# Exploring a nanobody interface with MftB

The target is the bacterial mycofactocin system protein MftB: MQSKPETRYKLAPGSQVREEDFGLLFYTMAGPRLYFLSCGGLLDRYFFNGEITLEKWMRHNRGRDAVSKALMLSLINSLNQLKEKGVIIEC

The starting binder is a nanobody of 120 residues: EVQLVESGGGLVQPGGSLRLSCAASGFTFGSYDMHWVRQAPGKGLEWIGRIDTGSITFYAPSLKSLVTISRDNSKNTLYLQMNSLRAEDTATYYCVRSDQVGLLHTLAHWGQGTTVTVSS

The predicted pose of the binder on its target:
Amino acid sequence: MQSKPETRYKLAPGSQVREEDFGLLFYTMAGPRLYFLSCGGLLDRYFFNGEITLEKWMRHNRGRDAVSKALMLSLINSLNQLKEKGVIIEC
Amino acid sequence: EVQLVESGGGLVQPGGSLRLSCAASGFTFGSYDMHWVRQAPGKGLEWIGRIDTGSITFYAPSLKSLVTISRDNSKNTLYLQMNSLRAEDTATYYCVRSDQVGLLHTLAHWGQGTTVTVSS
């Protein structure tokens, strides 16, 4: 089932995230895996504290400027991929 | 079959410089972002940086002034130039191809690594 708009994310146990130019770098302890999310500044490490949904995050951090529907869908798909790979979890 | 073979490692004195090479085969090299990652003895992986298909580079902040990543797509070769080497730069250095789906890049294809030892 796809994630609902109310979905919040936090790092899976043993995952770490670092902010890099033009995105986020994830390290996982389950094998030496690295993932890079090319999200620019749209997300940062604090999004993954499990406290906020993607929709609310974008509203707070973009103010009245809308993120395109295509970009929102790409972010959602990428978050689902990170979840499926065990890098982040729903909460 | 993706193959990545690093070379150019060896013993170097503190303050010295070294250029590592990565020969790529089995894929269209110019169509992929490429990364350098290192692992010091007994430590975890440390991402160094990447170079995209347009040759734009991105670096870990702590290494930004010490390293330069470049690529020569006509030779299917990725390079890492390291300057002002310190003992803490002793590590195995890996060439990595990432696979991209949407915004997510998975660092899925690794070479065997080449070892750099910085010692007086």
């Amino acid at each position: 089932m796809q994630s609902k708009p109310e979905t919040r994310y936090k790092l899976a146990p043993g995952s770490q995230v670092r902010e890099e130019d033009f995105g986020l770098l994830f390290y996982t302890m389950a094998g030496p895996r690295l993932y890079f999310l090319s999200c620019g500044g749209l997300l940062d490490r604090y999004f993954f504290n499990g406290e906020i949904t993607l929709e609310k995050w974008m509203r707070h951090n973009r103010g009245r400027d809308a993120v395109s529907k295509a970009l929102m869908l790409s972010l959602i798909n990428s978050l689902n991929q990170l979840k499926e790979k065990g890098v982040i979890i729903e909460c | 079959e993706v193959q990545l073979v690093e070379s150019g490692g060896g013993l170097v004195q503190p303050g010295g410089s070294l250029r590592l090479s990565c020969a790529a085969s089995g894929f269209t090299f110019g169509s992929y972002d490429m990364h350098w990652v290192r692992q010091a003895p007994g430590k975890g992986l440390e991402w160094i940086g990447r170079i995209d298909t347009g040759s734009i580079t991105f670096y870990a902040p702590s290494l930004k002034s010490l390293v330069t990543i470049s690529r020569d797509n006509s030779k299917n070769t990725l390079y890492l130039q390291m300057n002002s080497l310190r003992a803490e730069d002793t590590a195995t250095y890996y060439c990595v191809r990432s696979d991209q789906v949407g915004l997510l890049h998975t660092l899925a294809h690794w070479g065997q690594g080449t070892t750099v030892t910085v010692s007086s």

The site on MftB combines a strand carrying Leu34, Tyr35, Phe36 and Leu37, a helical surface from Leu71 to Lys85, and a patch around Phe22. The nanobody's CDR3 loop forms backbone hydrogen bonds along the strand and reaches the helical surface, while CDR2 and framework residues lie alongside. Numbering is sequential along each chain and follows no antibody scheme.

All structures and binding effects described here are computed, not measured. Each variant is built on the best design so far, initially the starting nanobody, and compared with it.

## Leu107→Ile

Leu107 in CDR3 rests against target Leu34, and their backbones share a hydrogen bond. Is isoleucine here predicted to be an improvement or a regression?

Prediction: A regression.

Ile107 keeps these contacts and adds target Phe36, but binder Leu45, Arg50 and Phe58 lose touch with target Pro32, Phe36 and Phe22, respectively. Isoleucine branches closer to the backbone than leucine, which may shift how the nanobody sits.

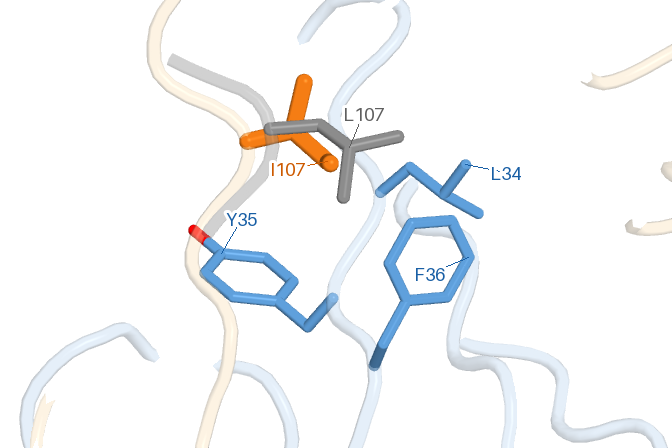
Leu107→Ile is shown with the old side chain in gray, the new one in orange, and target Leu34, Tyr35 and Phe36 in blue. The close-ups each come from a single predicted structure, whose polar contacts are dashed; some don't hold up in repeat predictions, and the text doesn't count them.

## Leu103→Gln and Leu104→Tyr

In CDR3, Leu103 touches target Ser74 and Leu75, and its backbone hydrogen-bonds to Ser38 and Ser78. Its neighbour Leu104 sits among target Tyr35, Gln81, Leu82 and Lys85. How would you characterise the effect of replacing both?

Prediction: Strongly unfavourable; modelled binding suffers greatly.

No reliable binding arrangement emerges. Added polarity at 103 or added bulk at 104 could be responsible, and this variant cannot separate them.

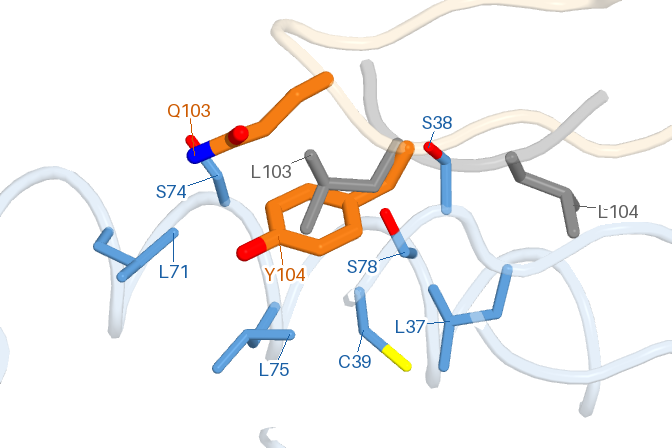
Leu103→Gln and Leu104→Tyr are shown with target residues including Ser38, Ser74, Leu75 and Ser78.

## Val101→Met and Leu104→Tyr

Val101 in CDR3 touches target Gln81 and hydrogen-bonds to it through the backbone, while binder Leu104 lies between strand and helix. Is enlarging both expected to strengthen or weaken binding?

Prediction: It is expected to weaken binding greatly.

The nanobody again cannot be placed with confidence. Suspicion falls on Tyr104, shared with the previous variant, although methionine may contribute.

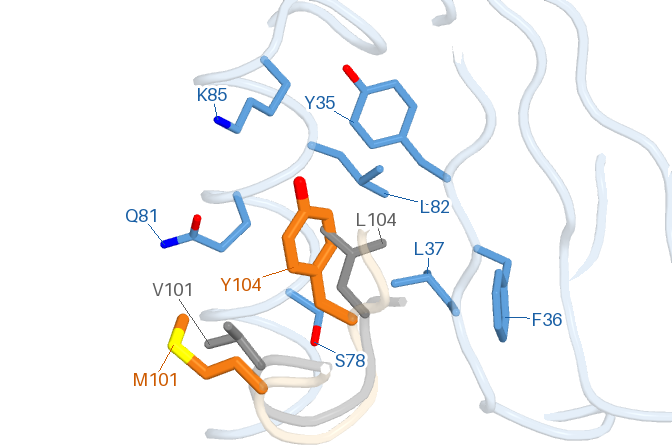
Val101→Met and Leu104→Tyr appear with target Tyr35, Gln81, Leu82 and Lys85.

## Leu103→Ile and Thr106→Gln

Binder Leu103 meets target Ser74 and Leu75, and Thr106, also in CDR3, leans on target Tyr35. Is this variant an improvement or a regression?

Prediction: A regression in computed binding.

Ile103 adds contact with target Leu37 but loses the backbone hydrogen bond to Ser78. Gln106 still touches Tyr35, while binder Leu104 leaves target Lys85. The loop may fit the helix less well, though neither replacement can be blamed alone.

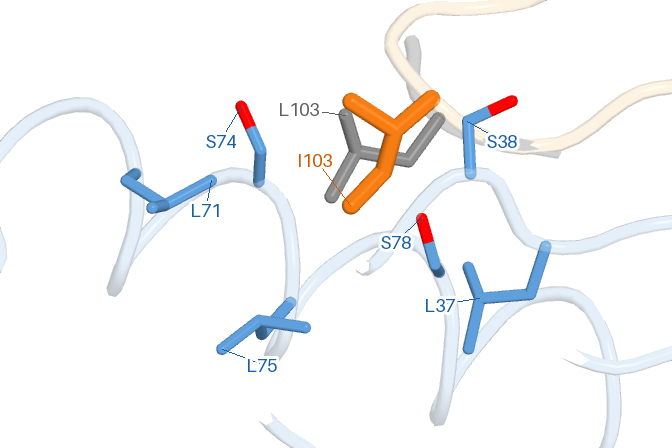
Leu103→Ile is drawn with target Leu37, Ser38, Ser74, Leu75 and Ser78.

## Leu103→Phe

Here an aromatic ring replaces the binder leucine beside target Ser74 and Leu75. What is the effect on binding?

Prediction: Neutral; modelled binding is essentially unaltered.

Phe103 retains the backbone bonds to target Ser38 and Ser78 and also reaches Leu37 and Leu71. There seems to be room for a larger hydrophobic group, but the extra contact brings no clear gain, so leucine stays.

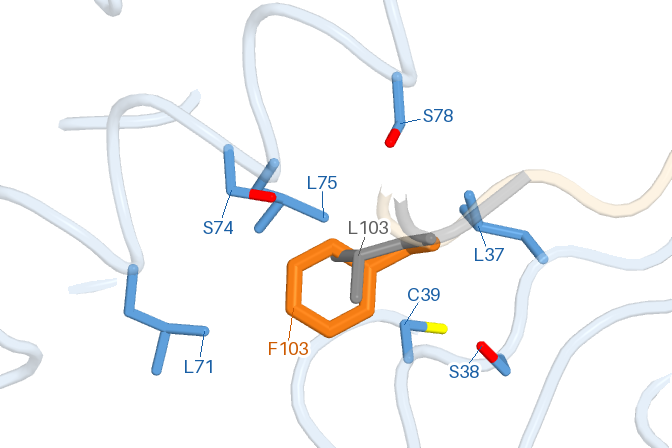
Leu103→Phe is shown with target Leu37, Ser38, Leu71, Ser74 and Leu75.

## Val101→Thr and Leu103→Gly

Both binder residues face the target helix, Val101 at Gln81 and Leu103 at Ser74 and Leu75. Are these replacements predicted to strengthen or weaken binding?

Prediction: They are predicted to weaken it.

Thr101 touches Gln81 without the former hydrogen bond, and Gly103 keeps only its backbone bond to target Ser38. Glycine removes a side chain and adds flexibility, which plausibly loosens the loop, but threonine's share is unknown.

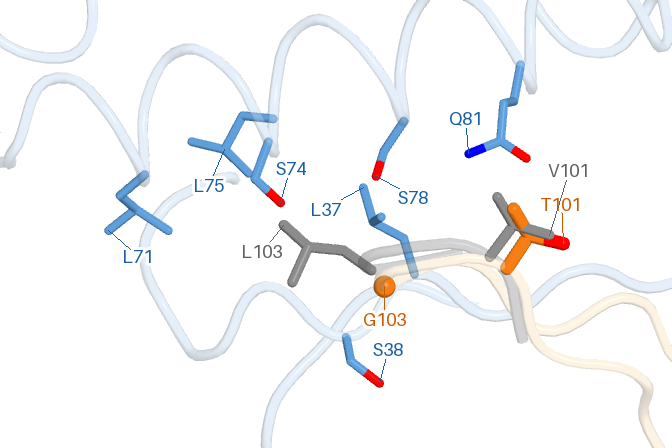
Val101→Thr and Leu103→Gly appear with target Ser38, Ser74, Leu75 and Gln81.

## Leu103→Lys and Leu107→Tyr

Binder Leu103 contacts target Ser74 and Leu75, while binder Leu107 lies against target Leu34. Do lysine and tyrosine make an improvement or a regression?

Prediction: A regression in expected binding.

Lys103 loses target Leu75 and the bond to Ser78. Tyr107 adds target Tyr35 and Phe36, but binder His105 no longer hydrogen-bonds to Ser38. A charge may suit the partly hydrophobic surface around Leu75 poorly, although the tyrosine could also matter.

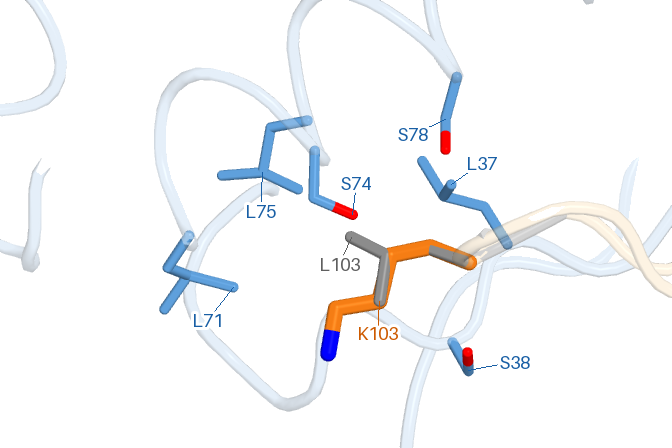
Leu103→Lys is drawn with target Ser38, Leu71, Ser74, Leu75 and Ser78.

## Tyr59→Arg

Tyr59 in CDR2 only grazes target Glu20. How would you characterise the effect of arginine here?

Prediction: Neutral; computed binding is much the same.

Arg59 makes no lasting contact with the target, and the bond from binder His105 to target Ser38 disappears. An opposite charge nearby does not guarantee a salt bridge, and this position is probably too peripheral to matter much. Tyrosine stays.

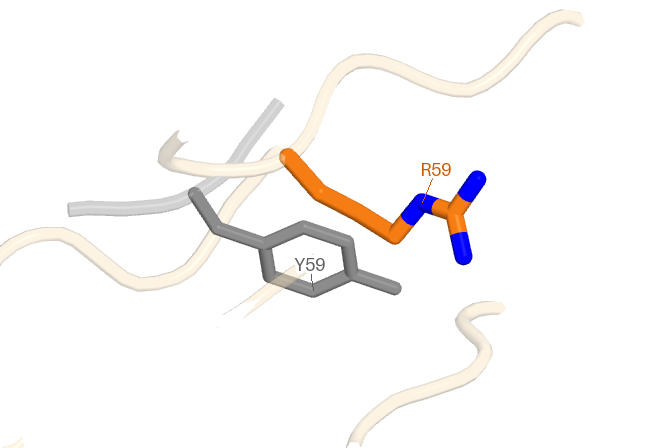
Tyr59→Arg is shown with no target residue close enough to draw.

## Leu107→Val

Binder Leu107, which touches target Leu34 and pairs with its backbone, becomes the smaller valine. Should this strengthen or weaken binding?

Prediction: It is expected to weaken it.

Val107 keeps Leu34 and adds target Phe36, while binder Leu45, Arg50 and Phe58 lose the same contacts as with isoleucine. Both replacements branch at the β-carbon, suggesting that this shape fits poorly despite being hydrophobic.

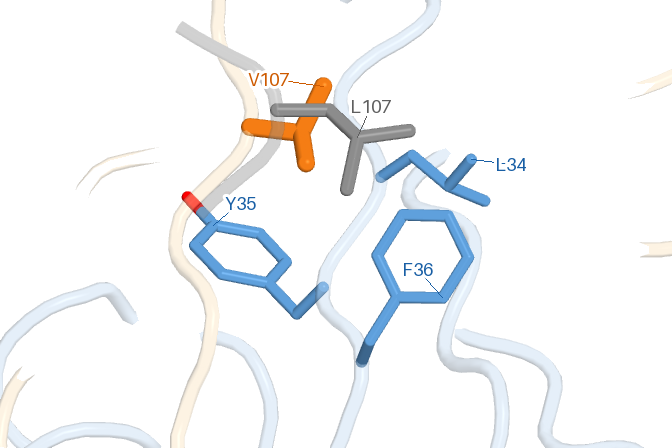
Leu107→Val appears with target Leu34, Tyr35 and Phe36.

## Leu104→Tyr

Binder Leu104, nestled among target Tyr35, Gln81, Leu82 and Lys85, is now replaced on its own. Is this an improvement or a regression?

Prediction: A large regression in modelled binding.

There is no dependable structure from which to read contacts. Tyrosine alone is enough to do the damage seen in both earlier pairs containing it, perhaps because its ring and hydroxyl cannot fit between strand and helix.

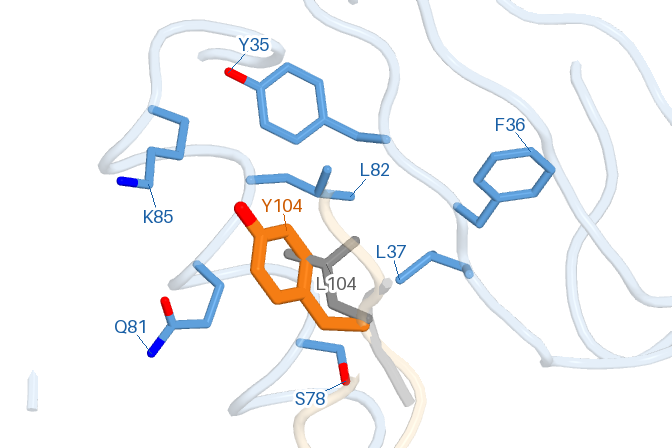
Leu104→Tyr is shown with target Tyr35, Leu37, Gln81, Leu82 and Lys85.

## Phe58→Leu and Leu107→Phe

Phe58 in CDR2 touches target Phe22, and binder Leu107 touches target Leu34. What effect does exchanging their side chains have?

Prediction: Neutral; expected binding is about unchanged, and neither replacement is kept.

Leu58 still meets Phe22, and Phe107 keeps Leu34 and adds target Tyr35, while binder Arg50 loses target Phe36. Phenylalanine, like leucine, is unbranched at the β-carbon, which may explain the tolerance, although the two replacements could offset each other.

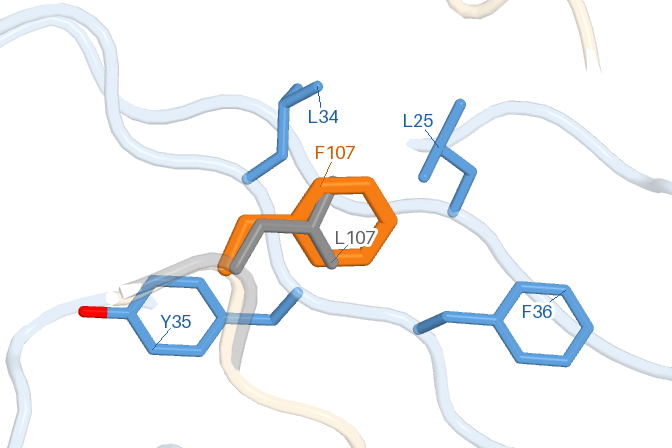
Leu107→Phe is drawn with target Leu25, Leu34, Tyr35 and Phe36.

## Leu104→Lys

Binder Leu104, in contact with target Tyr35, Gln81, Leu82 and Lys85, gives way to a flexible, positively charged residue. Is this predicted to strengthen or weaken binding?

Prediction: It is predicted to weaken it greatly.

The modelled complex is too uncertain to interpret. Burying a charge beside Leu82 and near the positive Lys85 is a likely cost.

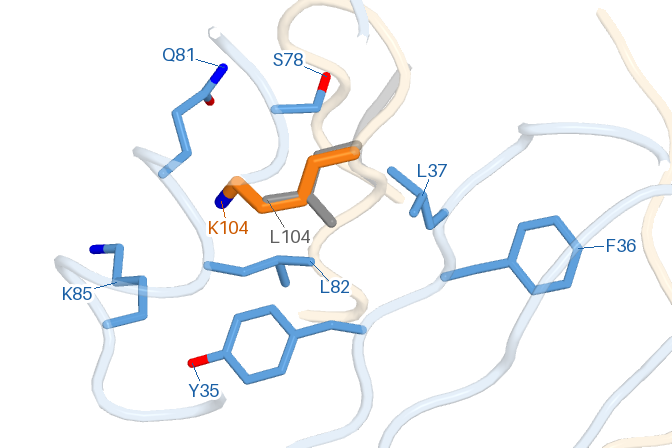
Leu104→Lys appears with target Tyr35, Gln81, Leu82 and Lys85.

## Gly102→Asp and His105→Phe

In CDR3, Gly102 has no persistent target contact. His105 lies against target Phe36, pairs with its backbone and hydrogen-bonds to Ser38. Is replacing both an improvement or a regression?

Prediction: An improvement in computed binding, making this the best design so far.

Asp102 reaches target Ser74. Phe105 keeps the Phe36 interactions and rests against Ser38 without the hydrogen bond, while binder Leu104 and Thr106 gain target Leu37 and Pro32, respectively. Replacing glycine may steady the loop, and a less polar ring may suit Phe36, but neither effect is isolated. Both replacements carry forward.

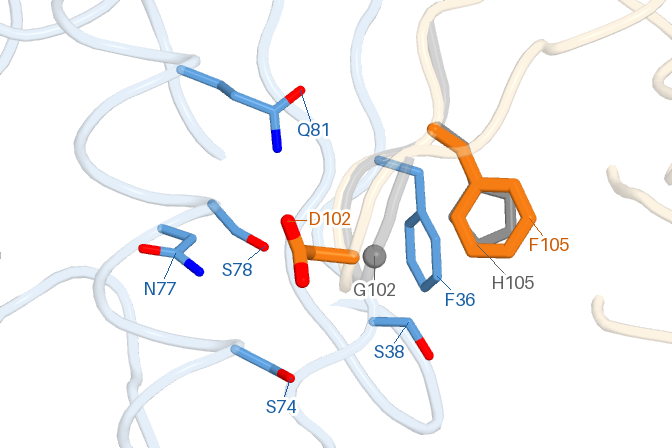
Gly102→Asp and His105→Phe are shown with target Phe36, Ser38, Ser74 and Asn77.

## Phe58→Asn

Binder Phe58 sits against target Phe22, next to the acidic Glu20 and Asp21. How would you characterise the effect of a small polar amide here?

Prediction: Favourable; modelled binding improves, and Asn58 joins the best design so far.

Asn58 hydrogen-bonds to Asp21 while still touching Phe22. Binder His35 and Trp47 now meet target Phe36, as the side chains of binder Arg50 and Phe105 leave it and lie against Phe22. The gain may come from giving Asp21 a hydrogen-bond donor, from this repacking, or from both.

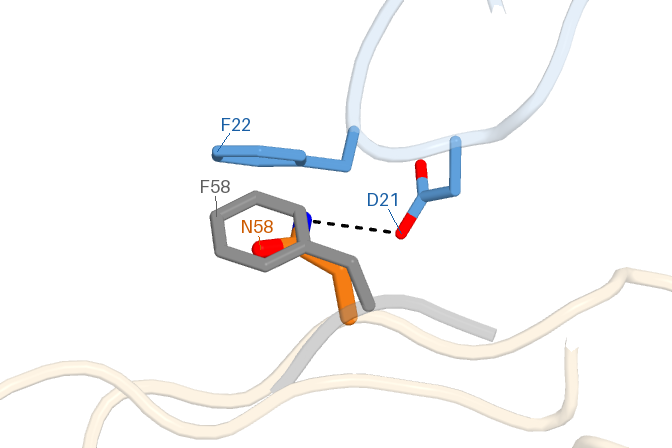
Phe58→Asn is drawn with target Asp21 and Phe22.

## Thr106→Phe

In the best design so far, Thr106 touches target Pro32 and Tyr35. Is phenylalanine expected to strengthen or weaken binding?

Prediction: It is expected to weaken it greatly.

Phe106 keeps both partners and extends to target Lys85, but binder Val101 loses its hold on target Gln81, hydrogen bond included, and binder Leu45 leaves target Leu34. The large ring may lever part of CDR3 away from the helix.

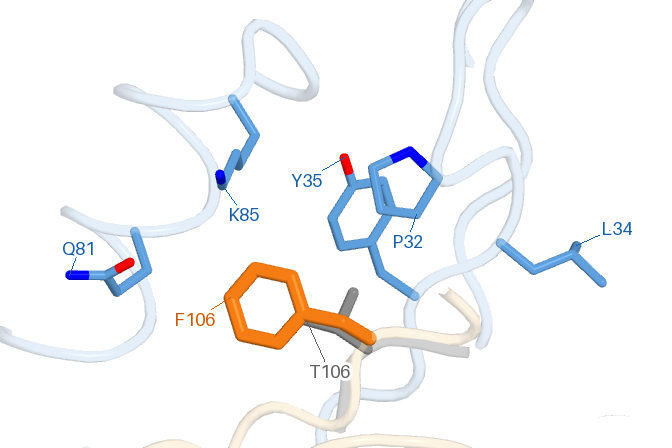
Thr106→Phe appears with target Pro32, Tyr35, Gln81 and Lys85.

## Phe105→Trp and Leu107→Ile

Binder Phe105 touches target Phe22 and Ser38 and pairs with the backbone of Phe36, while binder Leu107 holds target Leu34. Is this variant an improvement or a regression?

Prediction: A large regression in computed binding.

The backbone bonds survive, but Trp105 trades Phe22 and Ser38 for contact with Phe36. Binder Asp102 loses target Asn77, and binder Leu104 loses target Tyr35. Ile107 is unfavourable alone in the starting design, so tryptophan's bulk may add to the loss but cannot be judged separately.

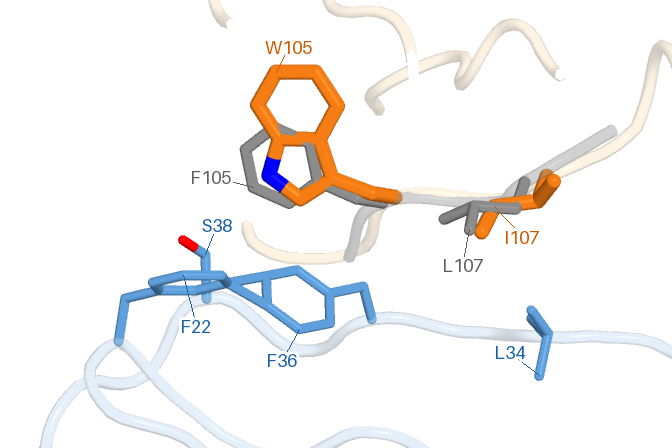
Phe105→Trp and Leu107→Ile are shown with target Phe22, Leu34, Phe36 and Ser38.

## Leu104→Ile

Binder Leu104 now contacts target Tyr35, Gln81 and Leu82. What effect does its isomer have?

Prediction: Neutral; expected binding stays about the same, and leucine is retained.

Ile104 keeps Gln81 and Leu82 and exchanges Tyr35 for target Leu37 and Ser78. Set beside tyrosine and lysine, this suggests that size and hydrophobicity matter more here than branching.

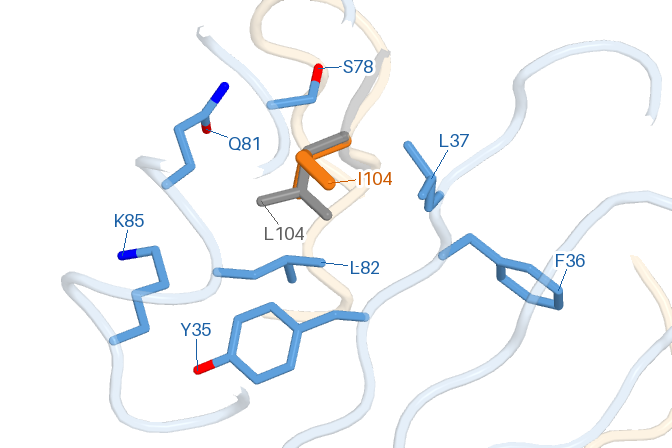
Leu104→Ile is drawn with target Tyr35, Leu37, Ser78, Gln81 and Leu82.

## What MftB wants from a binder

The best design overall carries Phe58→Asn, Gly102→Asp and His105→Phe: EVQLVESGGGLVQPGGSLRLSCAASGFTFGSYDMHWVRQAPGKGLEWIGRIDTGSITNYAPSLKSLVTISRDNSKNTLYLQMNSLRAEDTATYYCVRSDQVDLLFTLAHWGQGTTVTVSS

It is predicted to bind far better than the starting nanobody, and its interface is modelled with confidence.

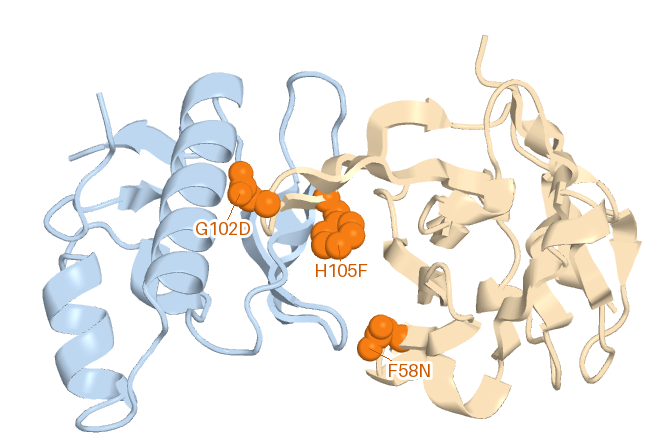
The whole final complex shows the target in pale blue and the binder in pale orange, with side chains that differ from the start as orange spheres.

The predictions favour a CDR3 whose backbone at 103, 105 and 107 pairs with target Ser38, Phe36 and Leu34. Binder Val101 holds target Gln81, and framework residues Val37, Leu45, Trp47 and Trp110 cover the hydrophobic strand surface.

Along that loop, they favour leucine or isoleucine at 104, leucine or phenylalanine at 103, a small residue such as threonine at 106, and leucine at 107, where phenylalanine may also be tolerated. Asp102 and Phe105 are favoured as a pair. In CDR2, they favour asparagine at 58, which can hydrogen-bond to target Asp21 while touching Phe22.

They argue against tyrosine or lysine at 104, phenylalanine at 106, and β-branched side chains at 107. Glycine and polar residues at 103 are suspect, though seen only alongside other replacements. On this surface, a new contact counts for little in the predictions if it costs neighbouring residues their fit.